The target is a translation elongation factor IF5A C-terminal domain-containing protein from Tylenchina, possibly a single domain of it: MDVPVVKRKEYQLLSINDDSYVSLMDLDTCETKDDLKLPEGQLGDEIKQAFEKDESSISLAVVAACGEEAILGWKTMTK

The starting design is an 85-residue minibinder: SSNMRAYRLKRRLIRRFRRVIRRQSNPRAIKFFRGLIRVLRAIIRPRQLRLLFRNIRRVLIRFYEIVRDDPSAGRAVLEALAVLN

Predicted structure:
Amino acid sequence: MDVPVVKRKEYQLLSINDDSYVSLMDLDTCETKDDLKLPEGQLGDEIKQAFEKDESSISLAVVAACGEEAILGWKTMTK
Amino acid sequence: SSNMRAYRLKRRLIRRFRRVIRRQSNPRAIKFFRGLIRVLRAIIRPRQLRLLFRNIRRVLIRFYEIVRDDPSAGRAVLEALAVLN
Repeated sequence: MDVPVVKRKEYQLLSINDDSYVSLMDLDTCETKDDLKLPEGQLGDEIKQAFEKDESSISLAVVAACGEEAILGWKTMTK
Repeated sequence: SSNMRAYRLKRRLIRRFRRVIRRQSNPRAIKFFRGLIRVLRAIIRPRQLRLLFRNIRRVLIRFYEIVRDDPSAGRAVLEALAVLN
């Protein structure tokens, strides 16, 4: 395989579970995804603060490449 | 207490979603409500449940826009929204 495929997809954050796993919803299919943990460090802290503030819906940017997935960003969603 | 109200609402939502699923033939709607049941069952703490209820309301409204051309799925979403009022 000459060039790895990088896929980026946004999911709505539904909940942050006690074990730091997050429950997400695919914005296009409305299927749930629950196999990722909240990132450690500043990014995870920002996501948690924004989610618990609960002023707007939160989307997470999930990047998949080389058999791995990671939450790499977040933003507020427009209504 | 507000904690007991959160647990009661969780149970009501799961029951309503199961009832809605039994009446659905739209596979997208079935998958949607099954996913919400799974998310609800994973949350134990009342504060996290209350945040989840608000997010469930938001995704129900979005899902309604996706399925509005299917009257049966549309009614199921409206039934689910009624529980959250």

The site covers target strands carrying Leu14, Ser23, Met25, Cys30 and Thr32, their neighbouring loops, and a helix bearing Phe51 and Glu52. The binder meets it with its second and third helices and the loop between them. All structures and binding effects here are computed, not measured. Each variant is made from, and compared with, the best design so far, called the working design.

Problem: Binder Arg28 grazes target Asp28 and Thr29, while binder Leu51 rests on target Phe51, Glu52 and Asp54. Evaluate Arg28Lys with Leu51Ala: better binder, worse binder, or equivalent?

Solution: Probably a worse binder, by prediction, so the starting design stays. Neither new residue holds a steady contact, though a few form elsewhere. Alanine may be too short to reach the target helix.

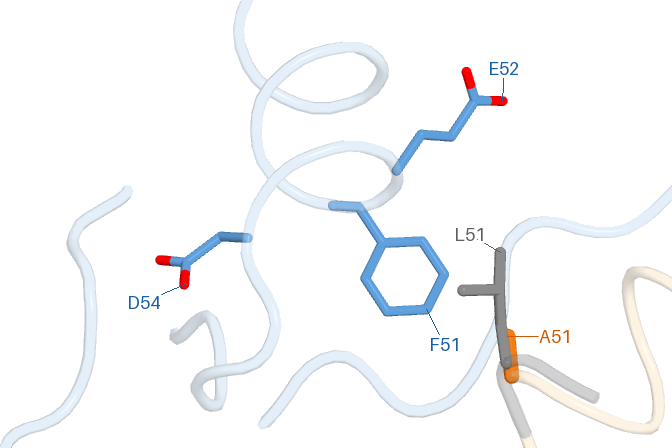
Leu51Ala beside target Phe51, Glu52 and Asp54, with the old side chain gray, the new one orange and target residues blue. Only one of the repeated predictions is pictured each time, with dashes for its possible hydrogen bonds; the description keeps to bonds found in a majority of the models.

Problem: In binder helix 2, Leu36 brushes target Leu14, Met25 and Thr32, and Val39 lies against target Ser23 and Thr32. Sort Leu36Asn with Val39Thr into one of three bins: stronger binder, weaker binder, or no change.

Solution: A far weaker predicted binder, with no reliable placement on the target. Making both side chains polar plausibly spoils a hydrophobic face of the helix.

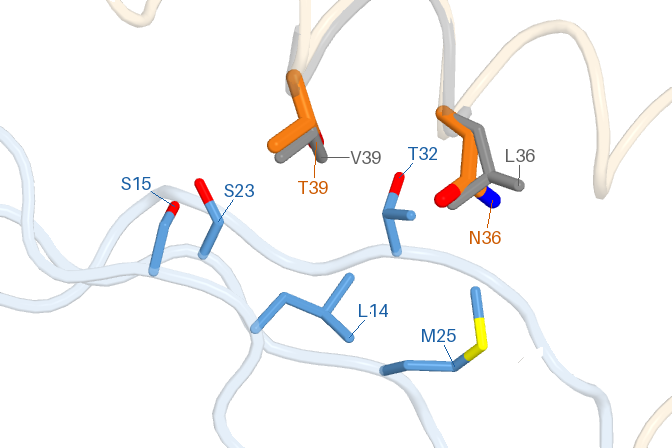
Leu36Asn and Val39Thr, overlaid on the earlier pose, near target Leu14, Ser23, Met25 and Thr32.

Problem: Binder Ala42 lightly touches target Asn17, as binder Ile66 does target Cys30. True or false: Ala42Met with Ile66Phe strengthens binding.

Solution: False; predicted binding gets far weaker, and no dependable complex emerges. Both replacements are larger, so crowding is possible, but this pair alone cannot show where.

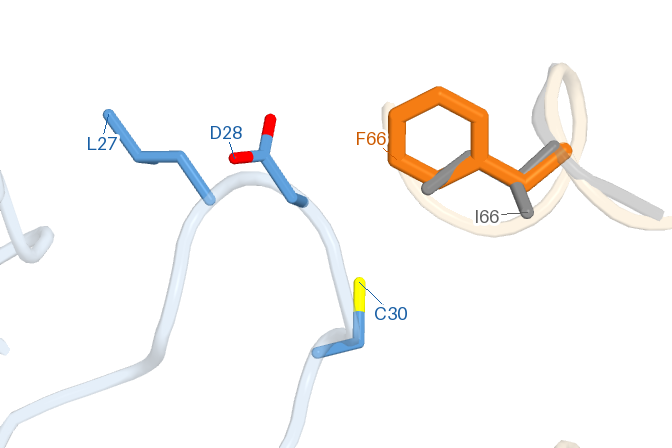
Ile66Phe, overlaid on the earlier pose, near target Leu27, Asp28 and Cys30.

Problem: Asn55, in binder helix 3, sits against target Leu14. Would the Asn55Glu variant bind more weakly than the working design, or more strongly?

Solution: Far more strongly, the prediction says, and Asn55Glu is carried forward. Glutamate keeps target Leu14, reaches Phe51, and hydrogen-bonds to Gln12 and Ser57. Binder Arg62 also gains a hydrogen bond to target Gln12. The longer side chain apparently lays its carbons across the hydrophobic patch while delivering a hydrogen-bond acceptor to the polar groups beyond.

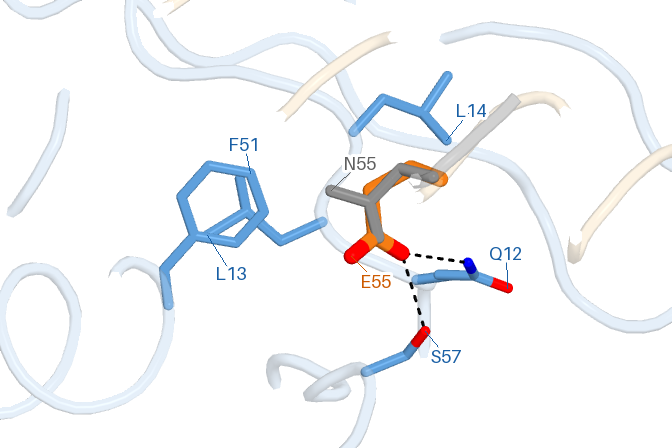
Asn55Glu among target Gln12, Leu14, Phe51 and Ser57.

Problem: In binder helix 2, Lys31 forms a salt bridge with target Glu31, and Phe32 covers target Met25 and Cys30. May I ask whether Lys31Leu with Phe32Arg is bad news for binding?

Solution: Yes, very bad news in the prediction, which cannot place the binder with confidence. Leucine cannot form the salt bridge, and arginine brings charge to a nonpolar, sulfur-containing patch. Either could contribute.

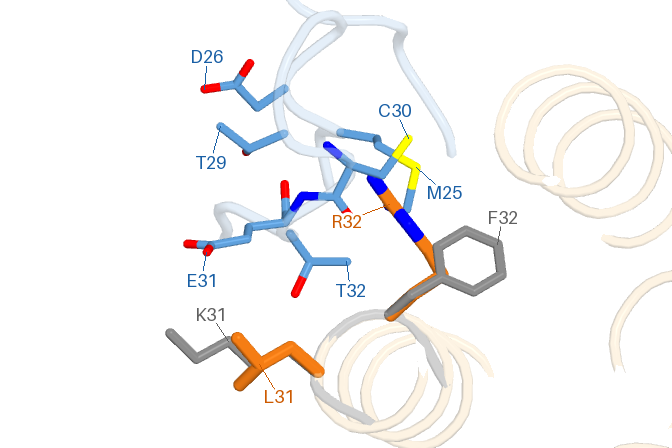
Lys31Leu and Phe32Arg, overlaid on the earlier pose, near target Met25, Cys30 and Glu31.

Problem: In binder helix 3, Leu51 contacts target Phe51 and Glu52, and Val59 contacts target Met25. Can you tell me whether Leu51Arg with Val59Ala is better, worse, or the same for binding?

Solution: Better, as modelled, and both mutations join the working design. Arginine stays against target Phe51 and hydrogen-bonds to the backbone of that residue and Ser56, while alanine still reaches target Met25. Among other gains and losses, binder Gln48 bonds to the target's Ile16 backbone. Arginine's long stem and polar tip may explain the gain, though neither mutation is tested alone.

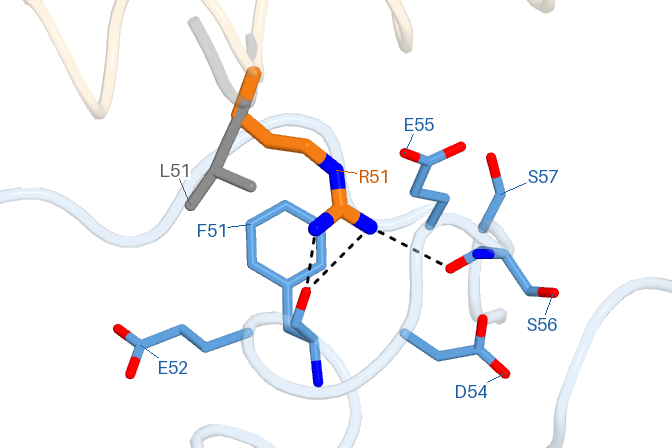
Leu51Arg beside target Phe51, Glu52, Asp54 and Ser56.

Problem: Binder Arg45, in the loop, pairs with target Asp18, and binder Glu55 bonds to target Gln12 and Ser57. Evaluate Arg45Ala with Glu55Arg: better binder, worse binder, or equivalent?

Solution: A far worse binder is predicted. Alanine loses the salt bridge. Binder Arg55 still lies on target Leu14 and Phe51 but makes none of glutamate's hydrogen bonds, which suggests that length without an acceptor is insufficient here.

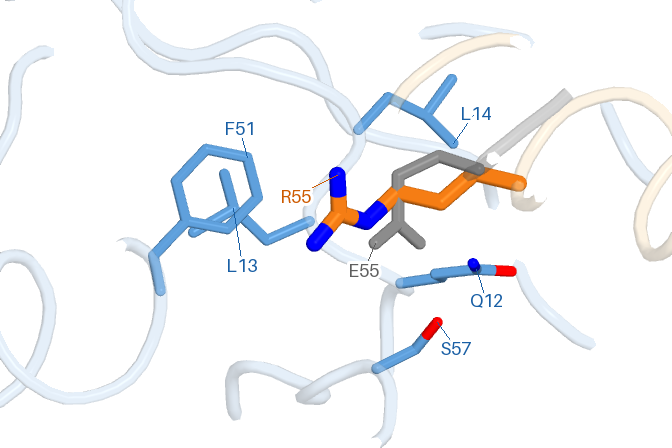
Glu55Arg among target Gln12, Leu14, Phe51 and Ser57.

Problem: Binder Arg58 lies along target Gln12, Ser57, Met77 and Lys79, bonding to the backbone of the last; binder Asp69 has no lasting contact. Where does Arg58Leu with Asp69Gly belong: stronger binder, weaker binder, or no change?

Solution: Essentially no predicted change, and neither mutation is kept. Leucine only skims target Gln12, Ser57 and Met77. Arginine's bond to the end of the target chain may be worth little, since chain ends are often mobile.

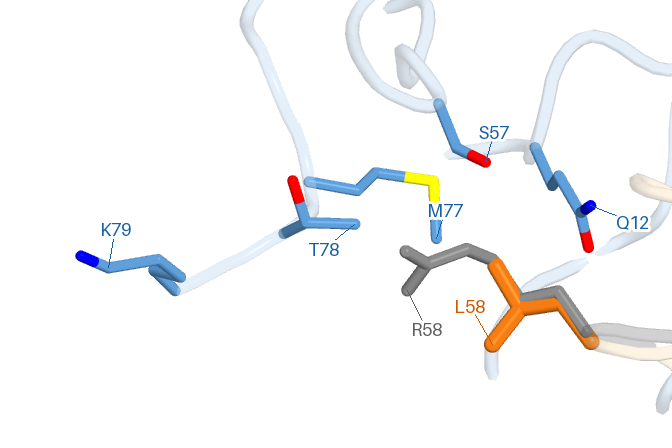
Arg58Leu near target Gln12, Ser57, Met77 and Lys79.

Problem: Late in binder helix 3, Phe63 meets target Cys30, and Ile66 meets target Thr29 and Cys30. True or false: Phe63Gln with Ile66Gln strengthens binding.

Solution: False; computed binding is far weaker, and the binder's position becomes uncertain. The likely cause is the loss of hydrophobic cover around target Cys30, which polar amides would replace poorly.

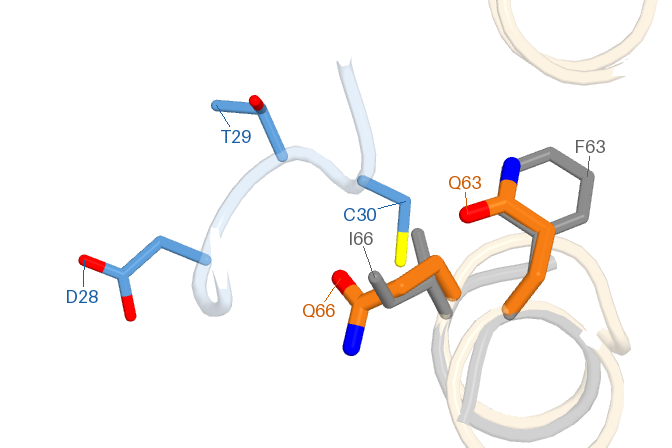
Phe63Gln and Ile66Gln, overlaid on the earlier pose, near target Asp28, Thr29 and Cys30.

Problem: Ala42, at the end of binder helix 2, just reaches target Asn17. Would Ala42Met alone bind more weakly than the working design, or more strongly?

Solution: Probably neither; the predictions are roughly equal, and alanine stays. Methionine settles against target Asp34 without evident benefit. This points to Ile66Phe as the trouble in the earlier pair, although the working design has changed since then.

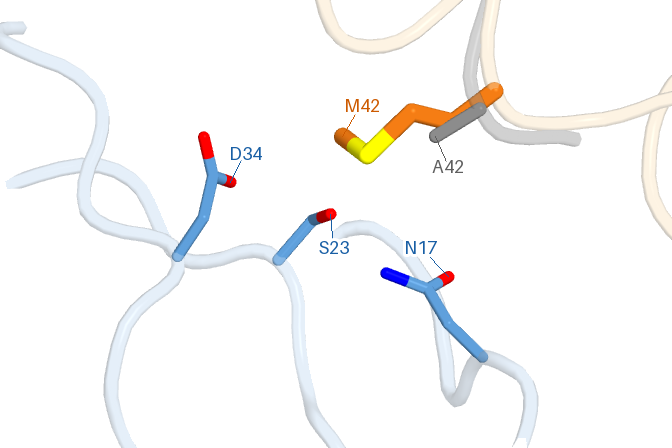
Ala42Met near target Asn17, Ser23 and Asp34.

Problem: In the binder's loop, Ile43 leans on target Ser15, while Ile44 has no steady partner on the target. If you don't mind my asking, is Ile43Val with Ile44Arg bad news for binding?

Solution: No, it's good news: predicted binding improves, and both mutations are carried forward. Valine only grazes target Ser15 and Asn17, and arginine makes no stable contact. Target Met25 trades binder Phe32 for binder Arg62, and binder Arg45 loses its salt bridge to target Asp18. These contacts do not explain the gain.

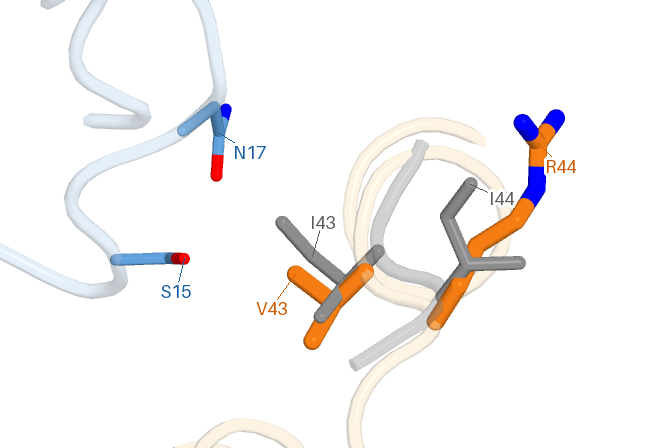
Ile43Val and Ile44Arg with target Ser15 and Asn17.

Problem: Arg47, early in binder helix 3, makes glancing contact with target Glu52. Evaluate Arg47Lys: better binder, worse binder, or equivalent?

Solution: Equivalent, by prediction, so arginine remains. Lysine has no consistent target contact, but it preserves the charge, and there is presumably little to lose at this edge.

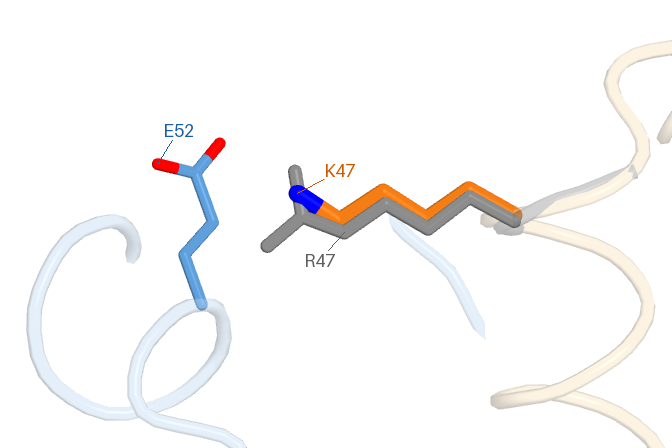
Arg47Lys near target Glu52.

Problem: Binder Lys31 lies against target Glu31 and pairs with its charge. Sort Lys31Gln into a bin: stronger binder, weaker binder, or no change.

Solution: No appreciable change is predicted, and lysine stays. Glutamine keeps the packing without the salt bridge, so that bridge seems dispensable. Phe32Arg thus becomes the likelier culprit in its earlier pairing with Lys31Leu, though leucine is not tested alone.

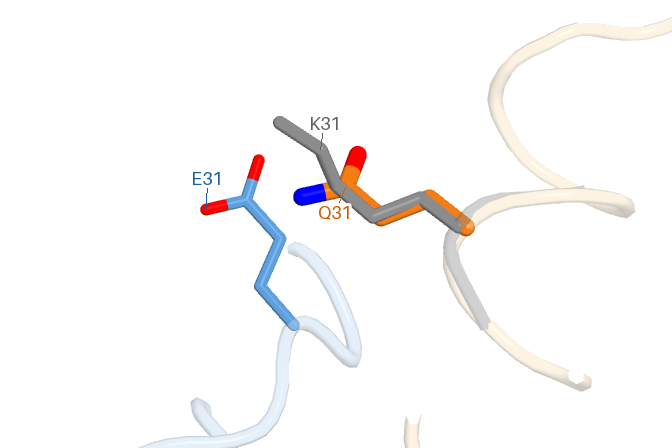
Lys31Gln beside target Glu31.

Problem: Binder Arg58 now contacts target Gln12, Ser57 and Met77 and bonds to the target's Thr78 backbone. Would Arg58Leu by itself bind more weakly than the working design, or more strongly?

Solution: Probably neither; modelled binding is about level, and the mutation is not adopted. Leucine retains only target Gln12, again suggesting that arginine's wider contacts add little.

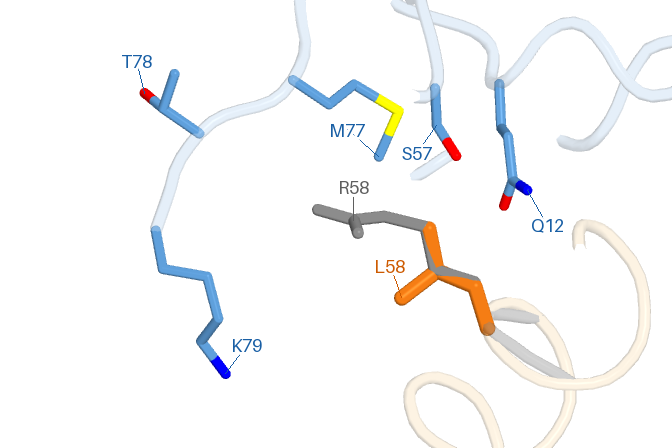
Arg58Leu near target Gln12, Ser57, Met77 and Thr78.

Problem: Binder Gln48 hydrogen-bonds to the target backbone at Ile16. Binder Arg51 does so at Phe51 and Ser56, and also forms a salt bridge with target Asp54. May I ask whether Gln48Phe with Arg51Ile is bad news?

Solution: Yes; predicted binding is far worse, and the binder shifts on the target. Phenylalanine merely brushes target Glu52, and isoleucine keeps only the packing against target Phe51. Neither side chain can hydrogen-bond, so this end of helix 3 probably loses its polar anchoring.

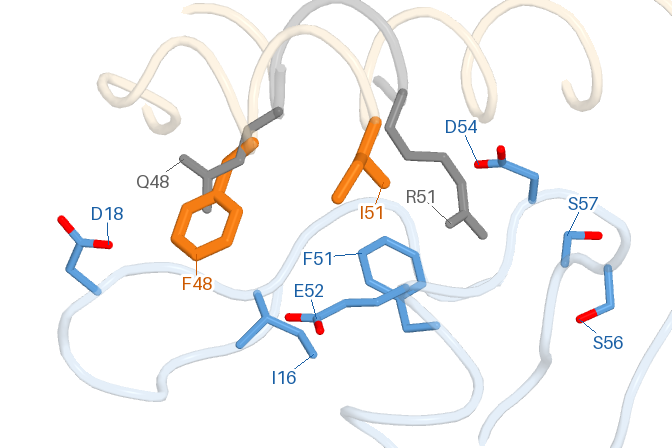
Gln48Phe and Arg51Ile near target Ile16, Phe51, Glu52, Asp54 and Ser56.

Problem: Binder Ala59 sits on target Met25, and binder Ile66 on target Thr29 and Cys30. Can you please tell me, is Ala59Gln with Ile66Asn better, worse, or the same as the working design?

Solution: Far worse in the prediction, with the binder in a different pose. Glutamine hydrogen-bonds to target Ser23 and Thr32, and asparagine to target Asn17 and the Asp18 backbone. Polar groups probably fit the original nonpolar contacts poorly, and the new bonds do not appear to compensate.

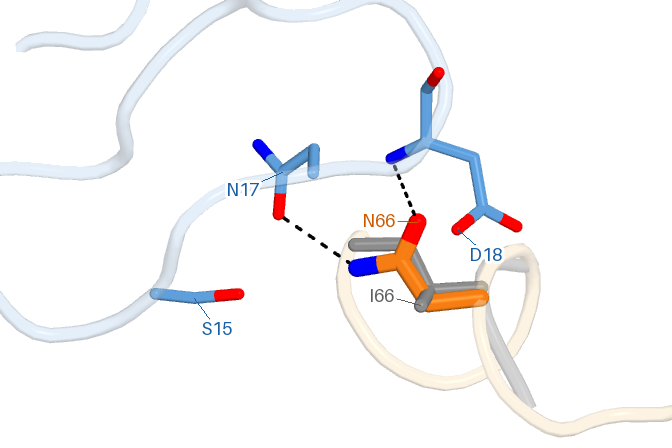
Ile66Asn near target Ser15, Asn17 and Asp18, with the old binder overlaid on the new pose.

Problem: Binder Glu55 hydrogen-bonds to target Gln12 and Ser57 while lying across target Leu14 and Phe51. Evaluate Glu55Leu: better binder, worse binder, or equivalent?

Solution: A worse binder, as computed, so glutamate stays. Leucine preserves contact with target Leu14 and Phe51 but loses the hydrogen bonds. Together with the asparagine and arginine results, this suggests that the position needs both reach and an acceptor.

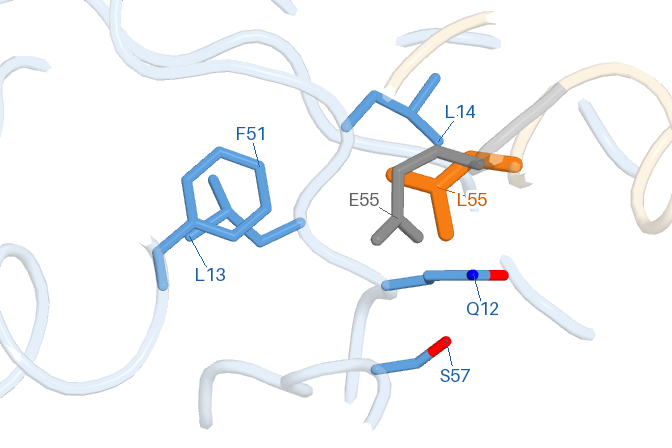
Glu55Leu among target Gln12, Leu14, Phe51 and Ser57.

Problem: Binder Ile66 rests against target Thr29 and Cys30. Can you tell me whether Ile66Leu is better, worse, or the same for binding?

Solution: About the same, by prediction, and isoleucine is retained. Leucine touches the same target residues, so an aliphatic side chain of this size seems to serve however it branches.

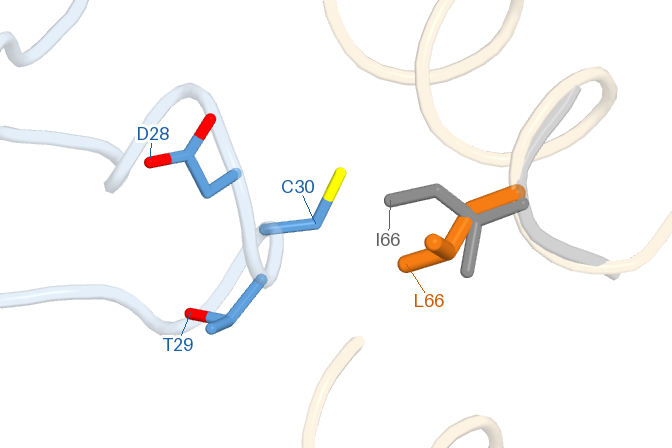
Ile66Leu beside target Asp28, Thr29 and Cys30.

The best design overall carries Ile43Val, Ile44Arg, Leu51Arg, Asn55Glu and Val59Ala. Its interface is modelled with confidence, and it is predicted to bind far better than the starting design. Its sequence is: SSNMRAYRLKRRLIRRFRRVIRRQSNPRAIKFFRGLIRVLRAVRRPRQLRRLFREIRRALIRFYEIVRDDPSAGRAVLEALAVLN

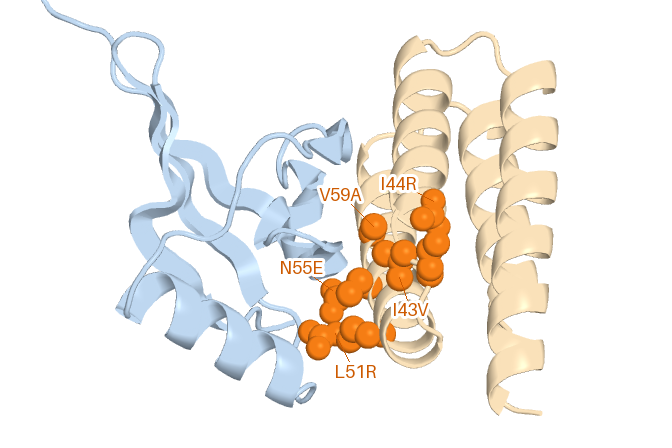
The whole final complex, with the target pale blue, the binder pale orange and side chains that differ from the start as orange spheres.

The predictions favor a binder that combines polar anchors with hydrophobic cover. The clearest preference is glutamate at binder position 55, crossing target Leu14 and Phe51 to bond with Gln12 and Ser57. Binder Gln48 and Arg51 add hydrogen bonds to the target backbone, though their support comes from paired mutations. The favored binder is nonpolar at Phe32, Phe63 and isoleucine or leucine 66 around target Cys30, at Ala59 against target Met25, and at Leu36 and Val39 facing the target's strands. Val43 with Arg44 in the binder's loop is also favored, for reasons the contacts leave open.

Binder positions 31, 42, 47 and 58 each tolerate a substitution with little predicted effect. The predictions argue against making the hydrophobic face polar or charged, against removing the hydrogen-bonding groups at binder positions 48 and 51 together, against giving up the glutamate at 55, and probably against an aromatic ring at 66.